# Editing an antibody Fv against LigD

The target is a portion of LigD from Nocardioides psychrotolerans, a member of a bacterial protein family that repairs DNA breaks. The site combines hydrophobic strand residues with loops carrying charged side chains.

Target sequence: MGQHGAVSVRPVFVLHEHHRPRHHFDLRLEEHGVLRSWAVPKGLPTSSQHDRLAVAVDDHDLDHATYTDEHKEIADHGWWELLDRTDKRSLIELHGTAGARRYALIDTGRDWLVHLTKEQP

Starting Fv: VH: QVQLQQSGPELVKPGASVKMSCKASGYIFEFHHMGWVKQRTGQGLEWIGEINPRRGNTYYNEKFKDKATLTADKSSNTAYMQLSSLTSEDSAVYFCARMLSPADPDDSYWGQGTTVTVSS VL: DIELTQSPASLSASVGETVTITCRASGNIKDWLAWYQQKQGKSPQLLVYKASNLADGVPSRFSGSGSGTQYSLKINSLQPEDFGSYYCQHIYRWPPFTFGGGTKLEIK

Modelled complex:
Amino acid sequence: MGQHGAVSVRPVFVLHEHHRPRHHFDLRLEEHGVLRSWAVPKGLPTSSQHDRLAVAVDDHDLDHATYTDEHKEIADHGWWELLDRTDKRSLIELHGTAGARRYALIDTGRDWLVHLTKEQP
Amino acid sequence: QVQLQQSGPELVKPGASVKMSCKASGYIFEFHHMGWVKQRTGQGLEWIGEINPRRGNTYYNEKFKDKATLTADKSSNTAYMQLSSLTSEDSAVYFCARMLSPADPDDSYWGQGTTVTVSS
Amino acid sequence: DIELTQSPASLSASVGETVTITCRASGNIKDWLAWYQQKQGKSPQLLVYKASNLADGVPSRFSGSGSGTQYSLKINSLQPEDFGSYYCQHIYRWPPFTFGGGTKLEIK
């Protein structure tokens, strides 16, 4: 609380796993005082040759980063870093429990995509 | 299992409108666009348009933008297409489909088709 | 908008033959091409996605190839159940995601 909305030293991320209504994941990134969120039905990509669908959903307040319940659990969490951004593309690095992975979030206008970049830290 | 169940056949007069439905089950409806495809008897497939059920925004083939209107009802997991000012050229089978896209390149699911017959 | 030109429009072949259907795009679609089979009175079924990947359950006698603007679907050792219509479709970038004109495959 009390942070300037545009800046955080180590902004948090969480990857929630849902089992209802159907199995899917939600990627949530702290930015501007909220958790920007995408449903990622098949989870984050594991190959740079196969992107994953991301569906932009409503923001959550920051308290949601640690939220769990009977049907929702935390699959990964940590902090993230914005490496580069254009109007349609954000290059991000997620620092999770198993280390760092670099992705592009791409707004195609029609859908969002999550792309595992070839270049990794 | 994903299923797309379309409404039954329609026999309609020229100048009328018709609204057909496509009820989805087996996946989270609002996560995926719903597309619509026309096929006249003995002819090929024509992409009409698609709708994002979560936001309601649509994309149309220019050929169909004044003919077809796409809507979706998230509470009933149902997509709709209305065809207006019907002519004999509109007699066809119309499919709904959860279409491939760069974001979803390998999941393809089609409804069984709705036959529209326009006759005087 | 990307247009797809599919050839031939119709094709007759005997069981056991190998056939090839082509699809030419009006611009580079970077392997974002799918192939469908449609049997009389049925909905189209996905055969190949992203130019060369076989969809689940599709027999290995089907294969897709190509790049850029030129793509092909090959059916080795044609079987009686393979006759019907075949369509290419592009899904490059954004709509409209147009189809080729189709190829009707008839058994001699």

All structures and outcomes here are computed predictions about the interface, not measurements. Numbering is sequential along each chain. Binder residues carry a VH or VL label, and unlabelled residues belong to the target.

## 1. VH Y27K

VH Y27, in CDR-H1, only grazes R22. Relative to the starting design, the variant is predicted to reduce binding sharply.

No reliable pose emerges. Lysine may be repelled by R22, or the tyrosine ring may be needed to support the loop.

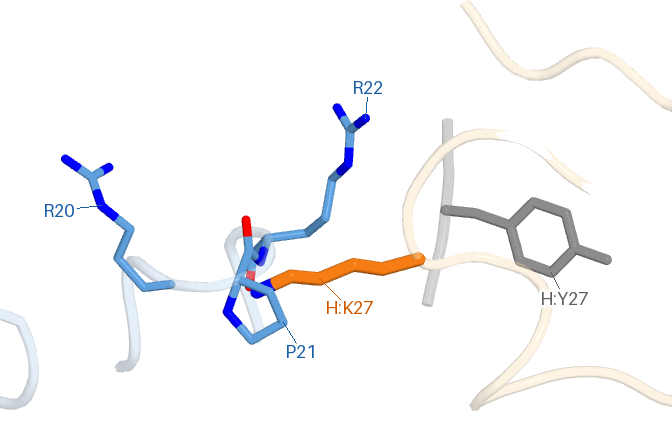
VH Y27K on the earlier pose near R20, P21 and R22, with the old side chain gray, the new one orange and target residues blue. In every panel, a dashed line is a polar contact in that particular model; the text goes by what most predictions agree on, which may be fewer bonds.

## 2. VH E50S/S101Q

VH E50, in CDR-H2, forms a salt bridge with R110, and VH S101, in CDR-H3, hydrogen-bonds to the same arginine. Due to these edits, the predicted interaction is badly undermined.

The variant cannot be placed with confidence. Losing the countercharge for R110 is a plausible cause, although the bulkier glutamine could contribute.

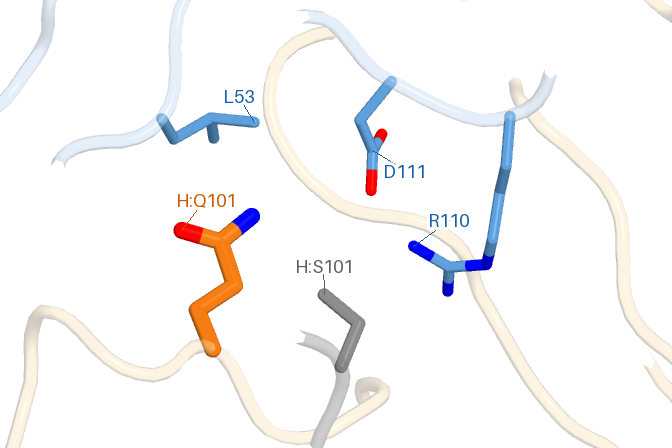
VH S101Q on the earlier pose, with L53, R110 and D111.

## 3. VH S101H and VL K50N

VH S101 hydrogen-bonds to R110, while VL K50, in CDR-L2, brushes Q49. In this variant, predicted recognition is poorer than in the running best.

VL N50 makes no lasting contact. VH H101 packs against L53, D111 and L113 and hydrogen-bonds to D111. However, VH A103 loses its backbone hydrogen bond to L53 and its packing on D111 and L113. It picks up R52, and VH D104 packs against K42, but the histidine may be displacing a better-fitting neighbor.

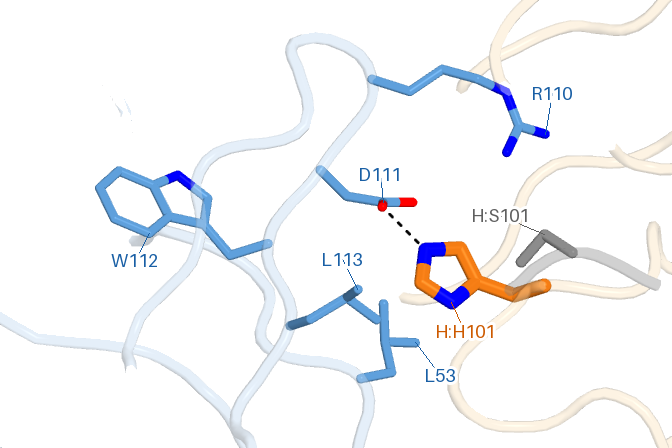
VH S101H with L53, R110, D111, W112 and L113.

## 4. VH G26H/H32Y

In CDR-H1, VH G26 lightly touches R22 and VH H32 lightly touches L53. The pair likely favors complex formation, according to the prediction, and becomes the running best.

VH H26 still only skims R22, whereas VH Y32 packs against P41 and L53. A larger aromatic ring suits those nonpolar side chains and may explain the gain, though neither edit is tested alone.

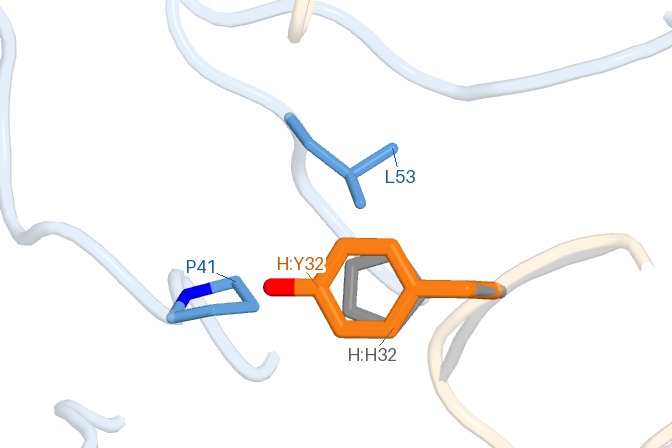
VH H32Y with P41 and L53.

## 5. VH I28V/E50K

VH I28, in CDR-H1, rests against P21, R22 and H24, and VH E50 pairs with R110. Relative to the running best, this variant cuts predicted binding steeply.

The Fv adopts a different pose. VH V28 has no stable contact, and VH K50 hydrogen-bonds to the backbone of T97 and A98 while packing on A98. Reversing the charge opposite R110 probably makes the original position unfavorable.

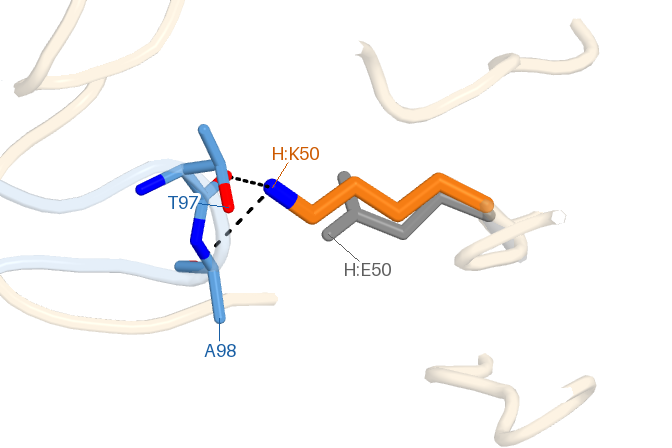
VH E50K with T97 and A98, the old binder laid onto the new pose.

## 6. VH I28Y/Y59F

VH I28 packs against P21, R22 and H24, while VH Y59, in CDR-H2, now just grazes G109 and R110. Due to these edits, the modelled interaction is undermined.

VH Y28 keeps the packing and adds hydrogen bonds to H24 and the R22 backbone, while VH F59 loses touch with the target. The contacts do not readily explain the decline.

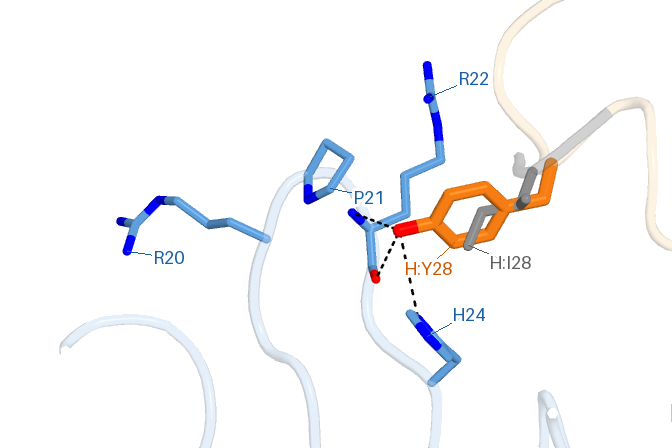
VH I28Y with R20, P21, R22 and H24.

## 7. VH Y59E/D107P

VH Y59 skims G109 and R110, and VH D107, in CDR-H3, forms a salt bridge with K42. Predicted recognition is much poorer than in the running best.

Neither new residue holds a contact. VH D104 gains packing on K42, but VH Y32 comes off P41. Proline removes a charge and restricts the backbone, which could disturb the neighboring loop too.

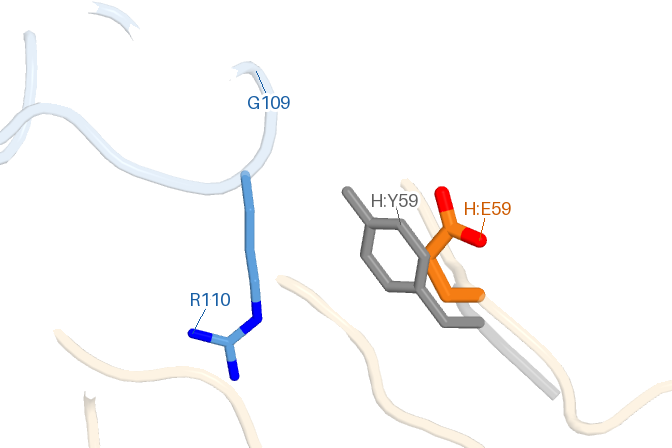
VH Y59E with G109 and R110.

## 8. VH Y59R and VL W94Q

VH Y59 sits lightly against G109 and R110, and VL W94, in CDR-L3, packs on G109. These edits are expected to favor complex formation, and both carry forward.

VH R59 packs against R110, and VL Q94 hydrogen-bonds to the T108 backbone, although VH H33 loses a hydrogen bond to the R110 backbone. Arginines can stack despite their like charges, and glutamine suits an exposed loop backbone, so either could help.

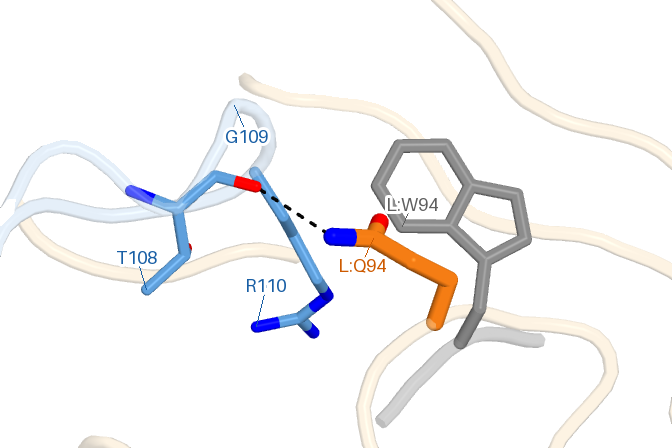
VL W94Q with T108, G109 and R110.

## 9. VH R59Y/D107E

VH R59 lies against R110, and VH D107 pairs with K42. What this variant does to predicted binding is essentially nothing, so the running best stays.

VH E107 preserves the salt bridge, and VH Y59 returns to grazing G109 and R110. This hints that VL Q94 matters more to the previous gain than VH R59, unless the present edits offset each other.

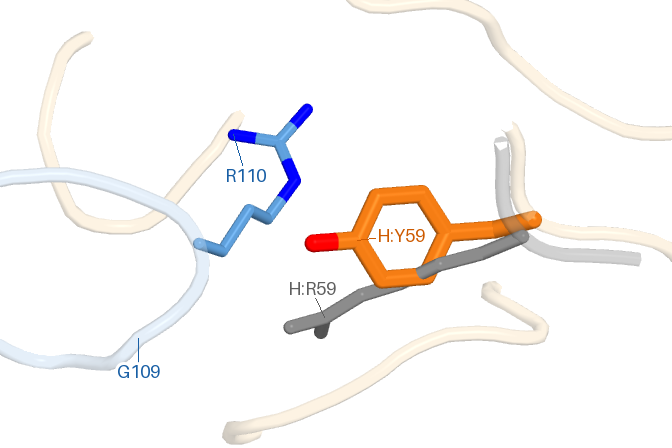
VH R59Y with G109 and R110.

## 10. VH Y27R/Y32I

VH Y27 brushes R22, and VH Y32 packs against P41 and L53. Due to these edits, the predicted interaction is severely weakened.

There is no dependable pose to inspect. Removing both rings may compromise the shape of CDR-H1 as well as its packing on the target.

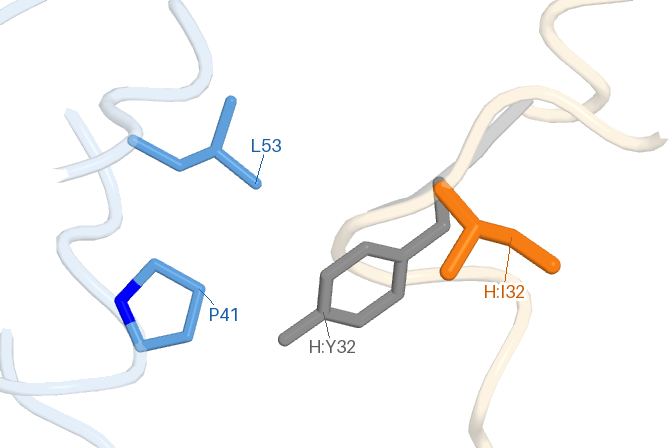
VH Y32I on the earlier pose, with P41 and L53.

## 11. VH L100P

VH L100, in CDR-H3, has no persistent target contact. Predicted recognition is improved over the running best, and the edit is kept.

VH P100 makes no steady contact either. In fact, the VH S101 hydrogen bond to R110, VH A103 packing on D111 and the VH D106 salt bridge with K42 all disappear. Contacts do not explain this gain, but proline may stiffen the loop in a useful shape.

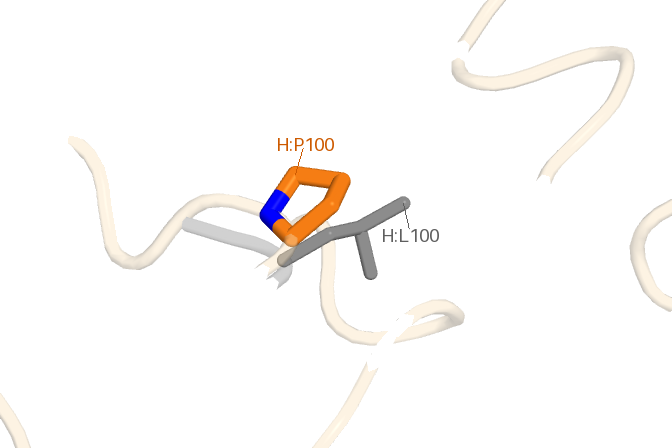
VH L100P, with no target residue close enough to draw.

## 12. VH F31M

VH F31, in CDR-H1, nestles among H24, A39, P41 and V55. The edit is predicted to strongly disfavor complex formation.

VH M31 touches the same residues, and VH D107 regains a salt bridge with K42, so the contacts alone miss the problem. A flat, rigid ring probably fills this largely hydrophobic patch better than flexible methionine.

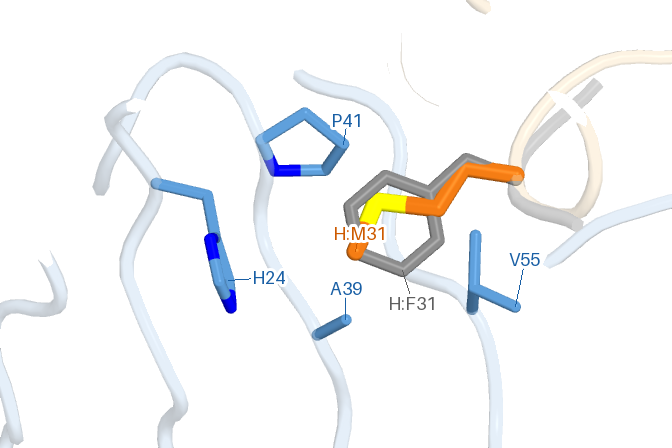
VH F31M with H24, A39, P41 and V55.

## 13. VH H33D/S101H

VH H33, in CDR-H1, packs on R110, while VH S101 now only brushes R110 and D111. The variant lowers predicted binding greatly relative to the running best.

VH D33 forms a salt bridge with R110 but also sits near the negative D111, and VH H101 merely grazes L53, R110 and L113. VH R59 presses against the like-charged R110, VH A103 picks up R52, and VL Q94 loses its bond to T108. Repulsion and loop rearrangement may outweigh the new bridge.

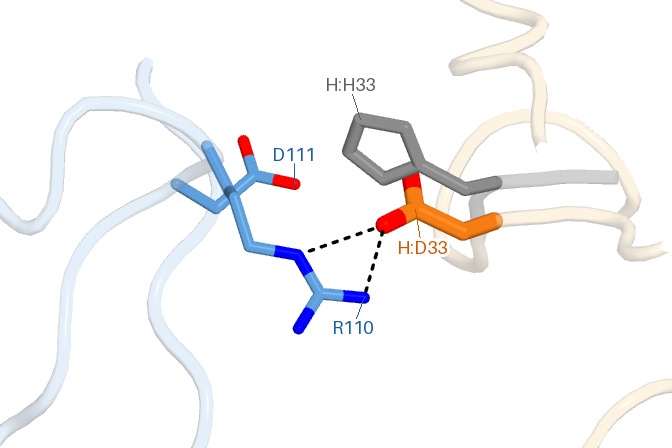
VH H33D with R110 and D111.

## 14. VH E50Q

VH E50 supplies the countercharge for R110. Due to this edit, the modelled interaction is drastically undermined.

No convincing pose remains. Glutamine keeps roughly the size of glutamate, so this single edit points to the charge itself, consistent with the serine and lysine variants.

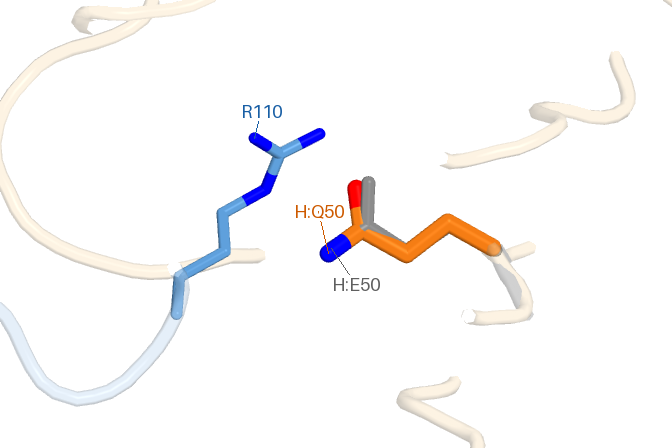
VH E50Q on the earlier pose, with R110.

## 15. VH S101L/D104P

VH S101 skims R110 and D111, and VH D104, in CDR-H3, forms a salt bridge with K42. Predicted recognition is far poorer than in the running best.

VH L101 packs against L53 while VH A103 loses that contact, and VH P104 only grazes D51 and L53. VH D106 picks up K42, apparently without making up for the lost aspartate, the added bulk or the altered backbone.

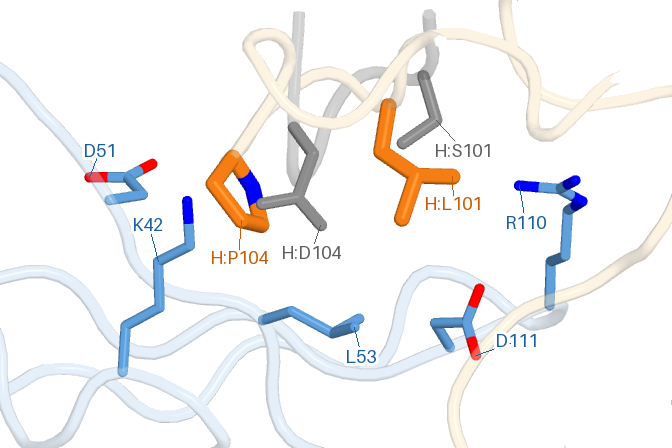
VH D104P/S101L with K42, D51, L53, R110 and D111.

## 16. VH Y27T/Y32L

VH Y27 has slight contact with R22, and VH Y32 lies against P41 and L53. The pair is expected to heavily disfavor complex formation.

The pose is again unresolved. Threonine is neutral, so repulsion from R22 cannot explain every VH Y27 variant. Loss of the ring is the common feature, although the VH Y32L edit may share the blame here.

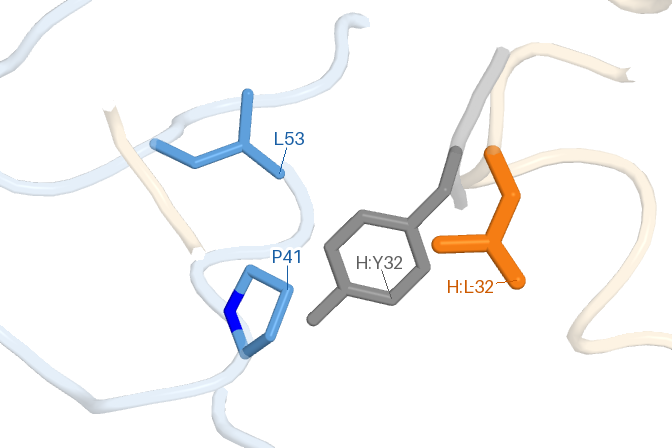
VH Y32L with P41 and L53.

## 17. VL F97Y

VL F97, in CDR-L3, packs against R110. The variant does essentially nothing to predicted binding and is not carried forward.

VL Y97 keeps that packing, while VH R59 gains contact with R110 and VH A103 with D111. The ring seems to do the work, with the hydroxyl simply tolerated.

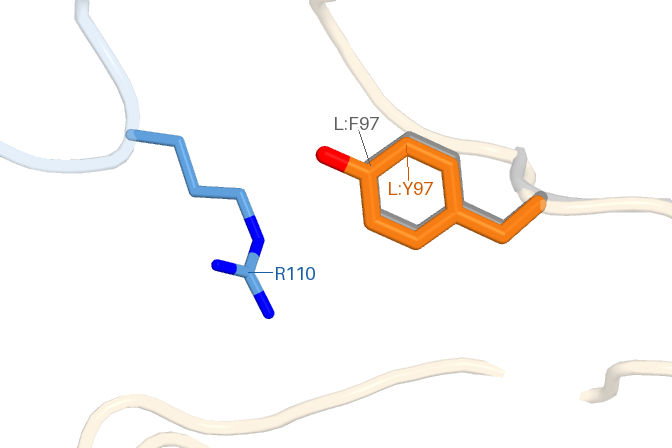
VL F97Y with R110.

## The resulting design

The overall best is variant 11, carrying VH G26H/H32Y/Y59R/L100P and VL W94Q. Its predicted binding is far better than that of the starting design, and its interface is modelled with confidence.

Final Fv: VH: QVQLQQSGPELVKPGASVKMSCKASHYIFEFYHMGWVKQRTGQGLEWIGEINPRRGNTRYNEKFKDKATLTADKSSNTAYMQLSSLTSEDSAVYFCARMPSPADPDDSYWGQGTTVTVSS VL: DIELTQSPASLSASVGETVTITCRASGNIKDWLAWYQQKQGKSPQLLVYKASNLADGVPSRFSGSGSGTQYSLKINSLQPEDFGSYYCQHIYRQPPFTFGGGTKLEIK

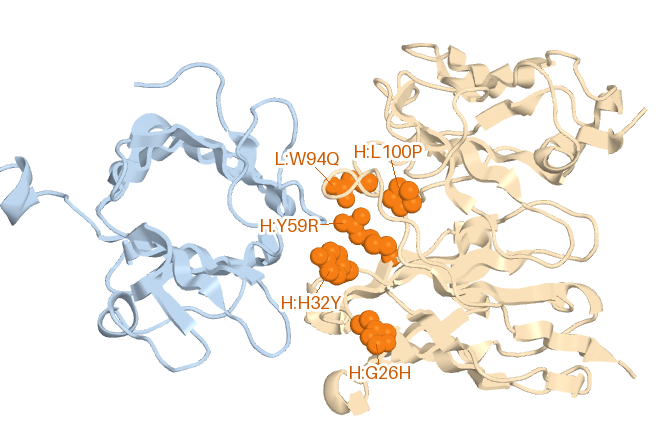
The final complex, with the target pale blue, the binder pale orange and side chains that differ from the start as orange spheres.

## What this target wants

The predictions favor a negative charge at VH E50 facing R110, with VH H33 and an aromatic ring at VL 97 packed around that arginine. They also favor an acidic CDR-H3 beside K42, where VH D104 holds the final salt bridge.

On the hydrophobic surface, the favored arrangement is VH F31 against H24, A39, P41 and V55, VH Y32 against P41 and L53, and VH I28 against P21, R22 and H24. At the edges, VH H26 hydrogen-bonds to R22 and VL Q94 to the T108 backbone. VH R54, never edited, bonds to the A56 backbone, packs on V57 and pairs with D58.

Within CDR-H3, the predictions favor proline at VH 100 and, more tentatively, a small residue at VH 101 that leaves VH A103 room against L53. They argue against neutralizing VH E50 or removing the rings of VH Y27 and VH F31. Variants with several edits also suggest avoiding an acid at VH 33, close to D111, and proline in place of VH D104 or VH D107.